# Designing a nanobody against an SRPBCC family protein

The target was an SRPBCC family protein from Actinomycetes.

Target sequence: MMGVMTVTATGAATPELAWRRSYYLQRWTAWAPHLTGVDADTPTLAAGTRGRVEILRIATARFRILRVNPQARTWTWRVRVGPLNLLLDHGLDELPTGTRAWVRIRGPWLILALYRPLMWWALRRLVSATNLGTTLGTDKT

Starting nanobody, numbered sequentially along the chain: EVQLVESGGGVVQPGGSLRLSCVASRIISRSEFMAWYRQTPGNQRDWLATISRDGDPRYADSVKGRFTVSRDNAKNTVYLQMNSLRPEDTALYYCRDNFRGYWGQGTLVTVSS

This is the structural model for those sequences.
Amino acid sequence: MMGVMTVTATGAATPELAWRRSYYLQRWTAWAPHLTGVDADTPTLAAGTRGRVEILRIATARFRILRVNPQARTWTWRVRVGPLNLLLDHGLDELPTGTRAWVRIRGPWLILALYRPLMWWALRRLVSATNLGTTLGTDKT
Amino acid sequence: EVQLVESGGGVVQPGGSLRLSCVASRIISRSEFMAWYRQTPGNQRDWLATISRDGDPRYADSVKGRFTVSRDNAKNTVYLQMNSLRPEDTALYYCRDNFRGYWGQGTLVTVSS
């Protein structure tokens, strides 16, 4: 049974900061705590990028970035975990006091329901003004 | 633990060529993506190229057409063929295991007339 779910979160981070957190794939593990590893063929968000993410150190999902619009701060990716497929559209909207992050997820409705609180938690961290890592720049190990 | 050792750096004149090698420990043969970066003093490391386990490459615009990345999985080795070298290509060149974020020690390439 396929469904569509939208998750949103707001926070004090500027849209530029939240976009950098999304745009540099190695930063994903800093704001999306359920992601424990990222392996991709480009270091930045680009159409056609392929990769995989490790989830909670126990599962691997393969992904492909389908679309990236830096001007609109939107992007789309497809994620496959075994037989399960998810299509995710992401966006960042500017607010007077920060940023609203949203994601629209298409997939099996039971999986969407289970994923909702994790995704909300990740989006809250994505738009948080707090520094989420100890490494500045691209030299982190 | 994964160890990456780059080699093949040296001094070359503009327009010349070099081939860099990155030999990995036996464990890294399972890594899907291996990458090359370079760094000049005072700057961040710049991504140059990535090669998948199946041999599909990706390149930064700055080196596309001049550099070729390849991989020999049987030897746990990744190569970077650099042609038409320019003085701005002078840098310390690093190999990286993208999944775990491990870096090699680097090999110096100097392009000088």
């Amino acid at each position: 049974m396929m469904g569509v779910m939208t998750v949103t979160a707001t926070g004090a981070a500027t849209p530029e900061l939240a976009w950098r957190r999304s745009y540099y794939l190695q930063r994903w593990t800093a704001w999306a705590p359920h992601l424990t590893g990222v392996d991709a063929d480009t270091p930045t968000l680009a159409a056609g990028t392929r990769g995989r993410v490790e989830i909670l150190r126990i599962a691997t999902a393969r992904f492909r970035i389908l679309r990236v619009n830096p001007q609109a701060r939107t992007w789309t990716w497809r994620v496959r975990v075994g037989p399960l497929n998810l299509l995710l559209d992401h966006g960042l909207d500017e607010l007077p006091t920060g940023t609203r992050a949203w994601v629209r997820i298409r997939g099996p409705w039971l999986i969407l329901a289970l994923y909702r609180p994790l995704m909300w938690w990740a989006l809250r961290r994505l738009v948080s003004a707090t520094n989420l890592g100890t490494t500045l720049g691209t030299d982190k190990t | 633990e994964v160890q990456l050792v780059e080699s093949g750096g040296g001094v070359v004149q503009p327009g010349g060529s070099l081939r860099l090698s990155c030999v990995a420990s036996r464990i890294i043969s399972r890594s899907e993506f291996m990458a090359w970066y370079r760094q000049t003093p005072g700057n961040q490391r710049d991504w140059l190229a990535t090669i998948s386990r199946d041999g599909d490459p990706r390149y930064a615009d700055s080196v596309k057409g001049r550099f070729t990345v390849s991989r020999d999985n049987a030897k746990n080795t990744v190569y970077l063929q650099m042609n038409s070298l320019r003085p701005e290509d002078t840098a310390l060149y690093y190999c990286r295991d993208n999944f775990r974020g491990y870096w090699g020690q680097g090999t110096l390439v100097t392009v000088s007339s």

All structures here were computed rather than measured, so every effect on binding should be read as a prediction.

## Round 1: N98T

As a result of N98T, predicted affinity increased. In the binder's CDR3, Asn98 had formed a hydrogen bond to the backbone of target Ala40, whereas Thr98 bonded to the neighboring Asp39. Threonine carries its hydroxyl on a short, branched side chain, which may have placed it well for this acidic strand residue. The variant became the parent, the design on which further substitutions were made.

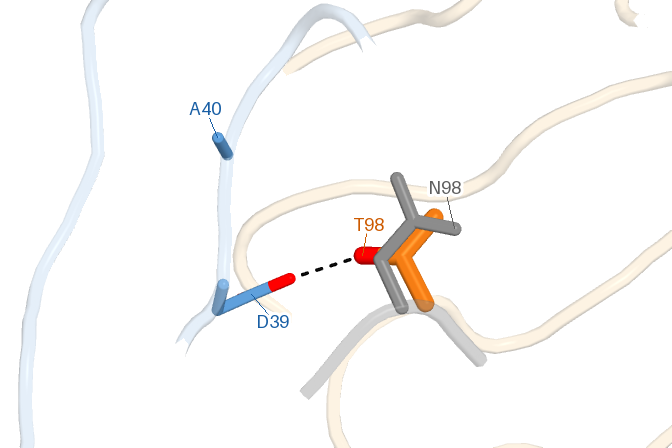
Close-up of N98T beside target Asp39 and Ala40, with the old side chain in gray, the new one in orange and target residues in blue. Each close-up shows one of several predicted models, with close polar atoms joined by dashes; the text counts only contacts that most of the models share.

## Round 2: F33L/R58S

The binder bearing F33L/R58S was predicted to fall far short of the parent. Its Phe33, in CDR1, had packed against target Asp39, Ala40, Asp41 and Gly51. Its Arg58, in CDR2, had lain against target Asp41 and Thr42, forming a salt bridge with Asp41 and a hydrogen bond to the Gly48 backbone. The variant could not be placed reliably on the target. Leucine lacks the flat ring and serine lacks both reach and charge, so either loss could have been responsible.

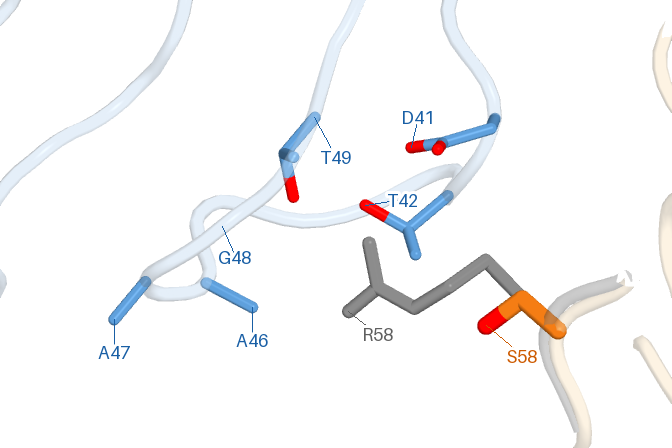
Close-up of R58S near target Asp41, Thr42 and Gly48, with the variant superposed on the parent's pose.

## Round 3: F33R/R96Y

With F33R/R96Y, the modeled hold on the target loosened sharply. No dependable binding arrangement emerged. The binder's Arg96, in CDR3, had only grazed target Asp139, while Phe33 had been well packed. Arginine at position 33 might seem a good match for target Asp39 and Asp41, but a flexible, charged chain may be a poor stand-in for a ring. A cost from Tyr96 could not be excluded.

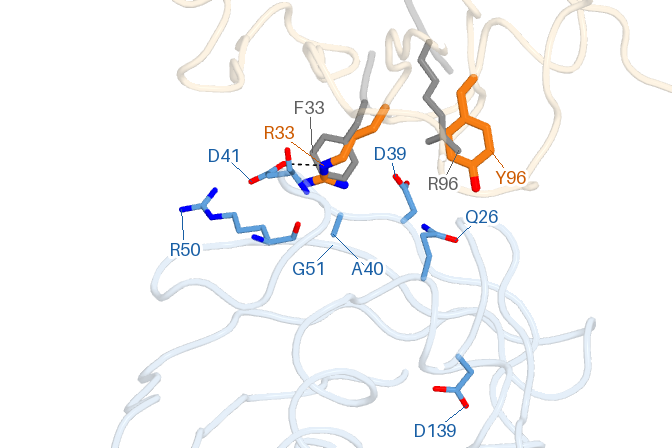
Close-up of F33R/R96Y with target residues including Asp39, Asp41, Gly51 and Asp139.

## Round 4: F33E/R58N

F33E/R58N was unfavorable for predicted binding. The nanobody adopted a different pose, in which its Glu33 packed against and hydrogen bonded to target Tyr23 and Thr44, and its Asn58 found no lasting partner. The pair had brought a negative charge toward target Asp39 and Asp41 while removing a positive one, which plausibly made the original site less attractive. The new hydrogen bonds apparently did not compensate.

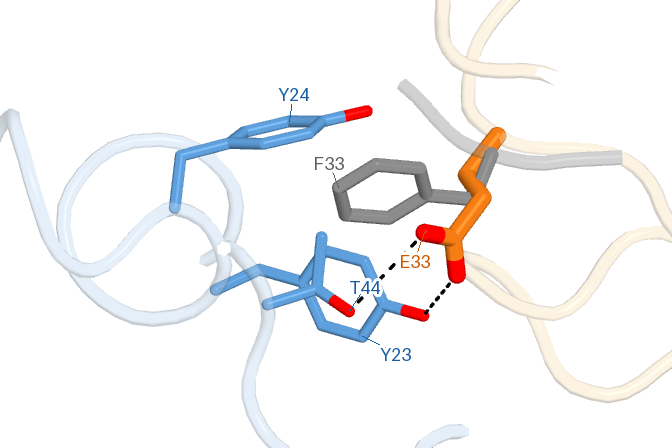
Close-up of F33E near target Tyr23, Tyr24 and Thr44, with the parent superposed on the variant's pose.

## Round 5: S52D/F99Y

As a result of S52D/F99Y, computed affinity decreased. In CDR2, the binder's Ser52 had only brushed target Arg50, and Asp52 formed a salt bridge with it. In CDR3, Tyr99 kept the packing and backbone hydrogen bond that Phe99 had made with target Asp39, and also leaned on target Arg52. These added contacts did not explain the decline. Crowding, or the cost of stripping water from the new polar groups, may have outweighed them. The parent still carried only N98T.

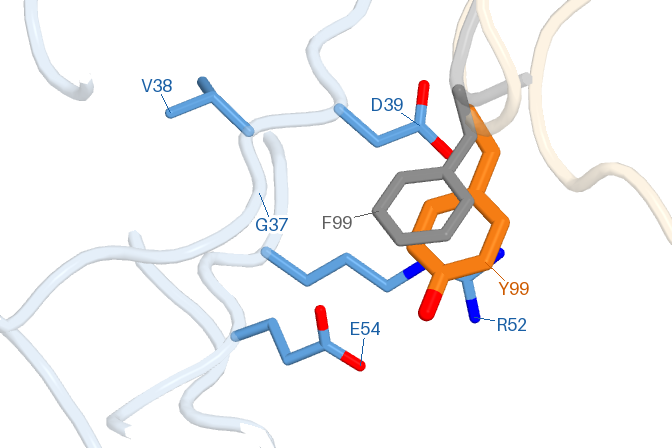
Close-up of F99Y with target residues including Asp39, Arg52 and Glu54.

## Round 6: E32P

The binder bearing E32P underperformed the parent in the predictions. Its Glu32, in CDR1, had formed a salt bridge with target Arg62, whereas Pro32 made only glancing contact with target Asp39 and Arg52. Proline has no charge and restricts the backbone. In this parent, it seemed to offer too little in exchange for the ion pair.

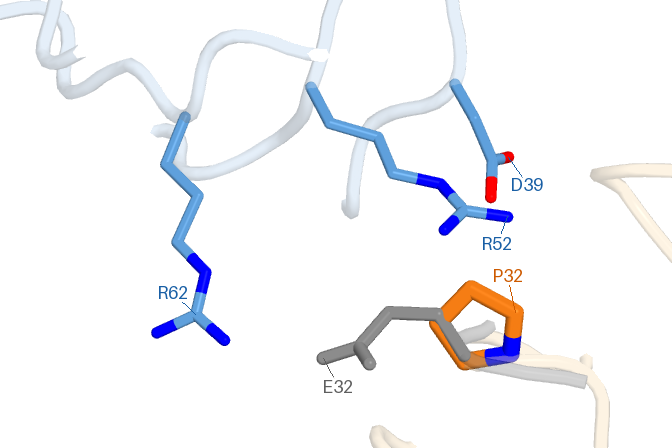
Close-up of E32P with target Asp39, Arg52 and Arg62.

## Round 7: F33G

With F33G, the predicted grip on the target weakened greatly. Glycine removed the binder side chain that had covered target Asp39, Ala40, Asp41 and Gly51, and the complex could no longer be modeled with confidence. Because this substitution stood alone, it pointed directly to Phe33. Small residues such as alanine and glycine leave a strand's surface open to a flat ring, which probably made phenylalanine a good fit. Glycine may also have loosened the binder's backbone.

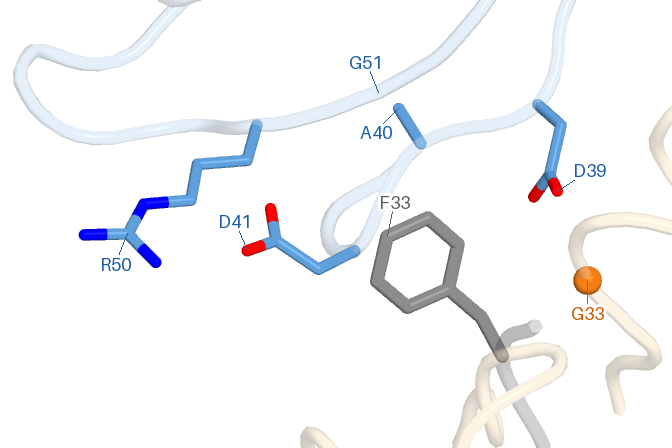
Close-up of F33G with target Asp39, Ala40, Asp41, Arg50 and Gly51.

## Round 8: F33L/F99I

F33L/F99I was predicted to be highly unfavorable for binding. Both binder rings had rested on target Asp39, and Phe99 had also bonded to it through the backbone. With aliphatic side chains in their place, no convincing pose was found. The result agreed with a need for Phe33, but could not show whether isoleucine was acceptable at position 99.

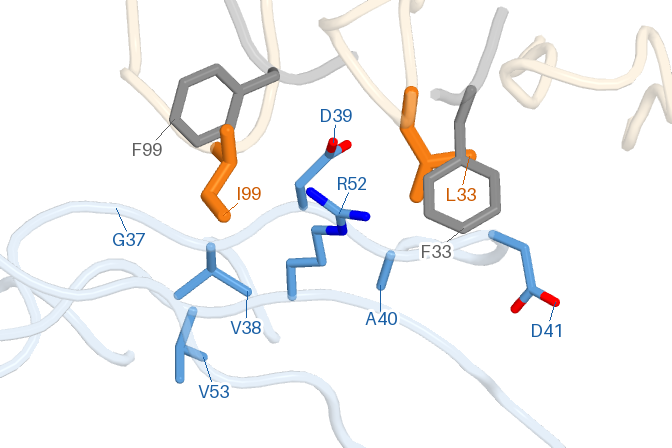
Close-up of F33L/F99I with target residues including Asp39, Ala40, Asp41 and Arg52.

## Round 9: D56P/F99L

As a result of D56P/F99L, modeled affinity rose. In CDR2, the binder's Asp56 had formed a salt bridge with target Arg50, which Pro56 touched only lightly. Leu99 preserved both the packing and the backbone hydrogen bond to target Asp39. Thus neither that salt bridge nor a ring at position 99 was indispensable. Proline may have steadied CDR2, or leucine may have fitted more comfortably, but the contacts did not reveal the source of the gain. Both substitutions joined N98T in the new parent.

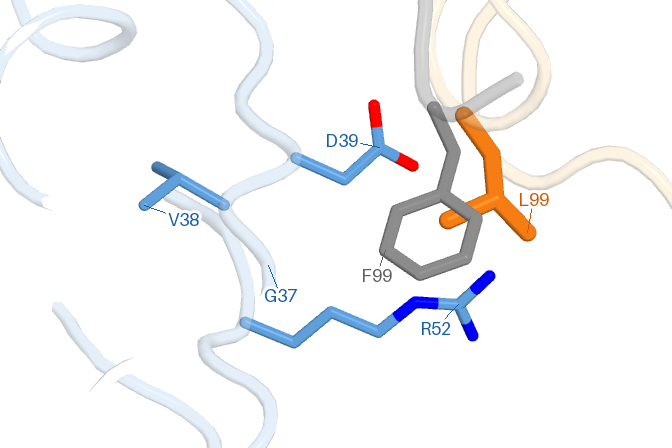
Close-up of F99L with target Gly37, Val38, Asp39 and Arg52.

## Round 10: S52R

The binder bearing S52R was computed to perform far worse than the parent. Its Ser52 had just skimmed target Asp41 and Arg50. The arginine packed against both, but brought its positive charge close to that of target Arg50. Repulsion probably contributed, as may the bulk of a long side chain in a space that serine had occupied.

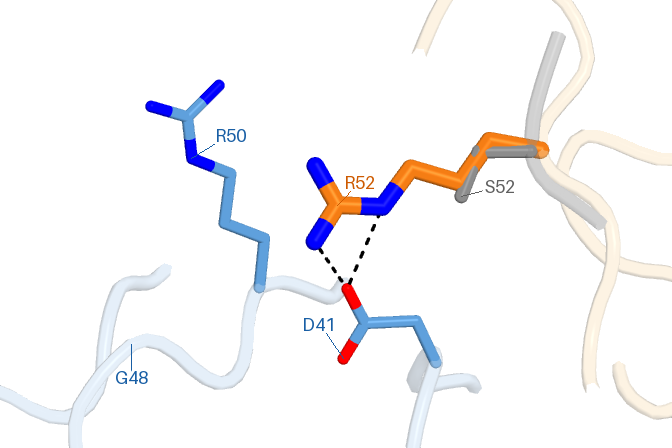
Close-up of S52R with target Asp41, Gly48 and Arg50.

## Round 11: T50S/S52N

With T50S/S52N, the expected hold on the target slackened markedly. Little changed locally in CDR2. The binder's Ser50, like Thr50, packed on target Asp41 and hydrogen bonded to its backbone, and Asn52 stayed in marginal contact with target Asp41 and Arg50. Over in CDR3, however, Leu99 lost its backbone hydrogen bond to target Asp39. Removing a methyl group or enlarging residue 52 may have shifted how the whole binder sat.

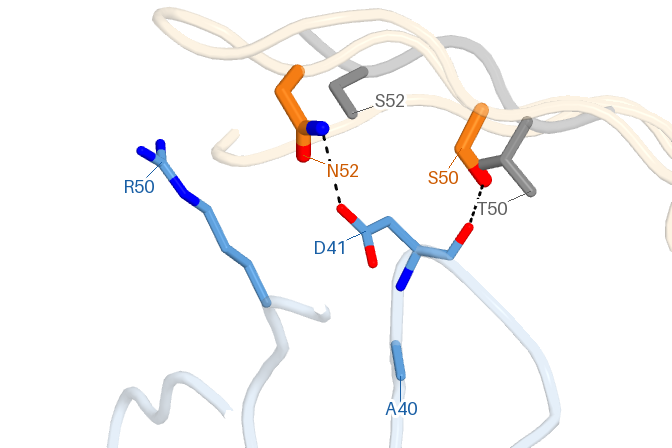
Close-up of T50S/S52N with target Ala40, Asp41 and Arg50.

## Round 12: I28S/E32P

I28S/E32P was favorable for predicted binding. In the binder's CDR1, neither Ile28 nor Ser28 made persistent contact with the target. Glu32 had by now formed salt bridges with target Arg52 and Arg62, and Pro32 traded these for packing against Arg52.

E32P alone had been a setback in round 6, so context evidently mattered. Ser28 may have helped the loop accommodate proline, or D56P/F99L may have altered its setting. Neither new substitution could be credited alone, and both were carried forward.

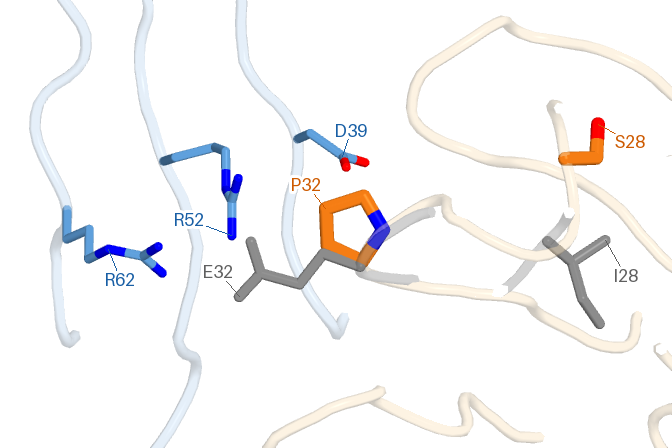
Close-up of I28S/E32P with target Asp39, Arg52 and Arg62.

## Round 13: F33V/L99E

As a result of F33V/L99E, predicted affinity dropped steeply. The binder's Phe33 and Leu99 had both packed on target Asp39, and without them its position on the target became uncertain. Valine was probably too small to replace the ring, and glutamate would have set a negative charge beside Asp39. Their separate costs remained unknown.

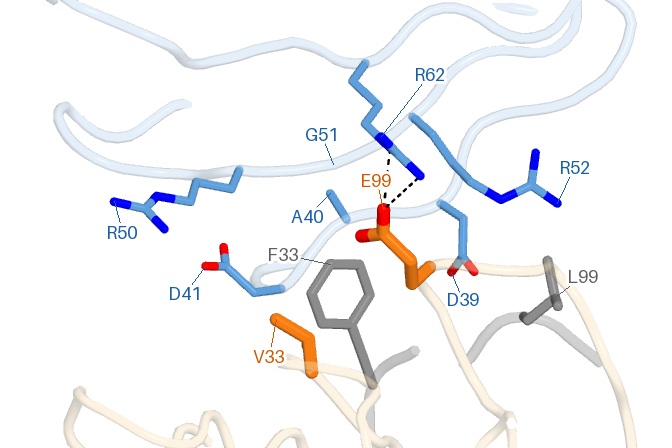
Close-up of F33V/L99E with target residues including Asp39, Ala40, Asp41 and Gly51.

## Round 14: S52L

The binder bearing S52L trailed far behind the parent in modeled binding. Its Leu52 packed on target Asp41, which serine had scarcely reached. Since leucine is neutral, charge repulsion could not account for all the trouble at this position. Every replacement tried was larger than serine, suggesting limited room, and leucine may also have shielded the Asp41 carboxylate from water.

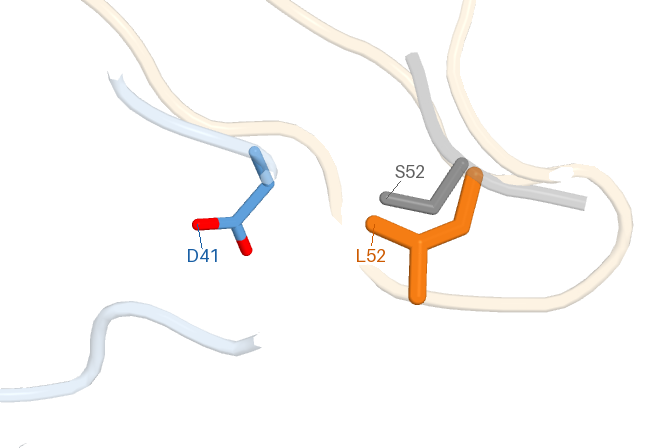
Close-up of S52L with target Asp41.

## Round 15: R58Y

With R58Y, the computed hold on the target became much looser. The binder's Arg58 had packed on target Asp41 and Thr42, paired with the charge of Asp41, and hydrogen bonded to the backbone of Ala47 and Gly48. The tyrosine variant yielded no trustworthy pose. Tyrosine offers bulk and a hydroxyl, but presumably could not reproduce the charge and spread of hydrogen bond donors of a guanidinium group. The parent was retained.

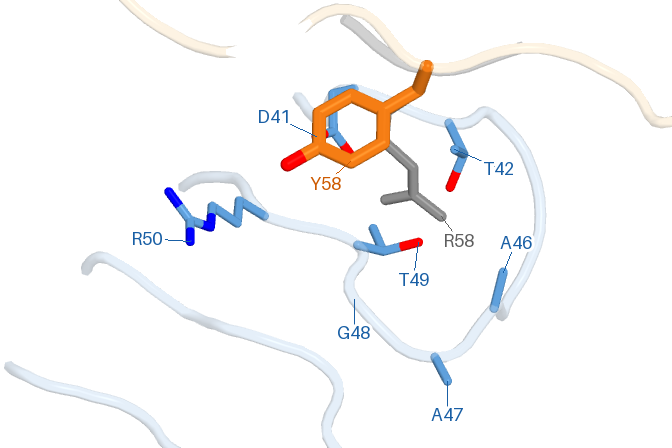
Close-up of R58Y near target Asp41, Thr42, Ala47 and Gly48, with the variant superposed on the parent's pose.

## The resulting design

The best design came from round 12 and carried I28S, E32P, D56P, N98T and F99L. Its interface was modeled with confidence, and its predicted binding was far better than that of the starting nanobody.

Final sequence: EVQLVESGGGVVQPGGSLRLSCVASRISSRSPFMAWYRQTPGNQRDWLATISRDGPPRYADSVKGRFTVSRDNAKNTVYLQMNSLRPEDTALYYCRDTLRGYWGQGTLVTVSS

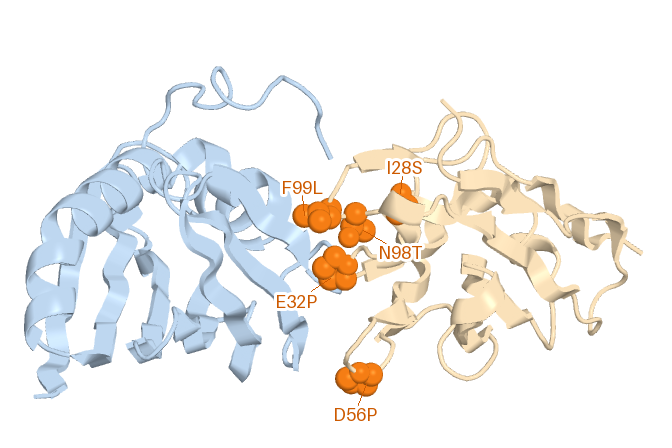
The final complex, with the target in pale blue, the binder in pale orange and the side chains that differ from the start as orange spheres.

## What the target wants from a binder

The predictions favored a binder centered on target Asp39 to Pro43, where a strand runs into a loop. The clearest preferences were for the flat ring of binder Phe33 over target Asp39, Ala40, Asp41 and Gly51, and for the long, positive side chain of binder Arg58 between Asp41 and the Ala47 and Gly48 backbone. Binder Thr50 bonded to the backbone of target Asp41, and framework Trp47, which was never varied, covered target Thr42 and Pro43.

At target Asp39, the models favored threonine at binder position 98 for hydrogen bonding, and accepted a nonpolar leucine at 99 with its backbone bond intact. Prolines at binder positions 32 and 56 appeared in improved designs only alongside other substitutions, and both came at the expense of salt bridges to target arginines.

The predictions argued against replacing binder Phe33 or Arg58, and against enlarging Ser52, whether with a positive group beside target Arg50 or a hydrophobic one against Asp41. They favored preserving the fit around target Asp39 and Asp41 over simply adding contacts or ion pairs.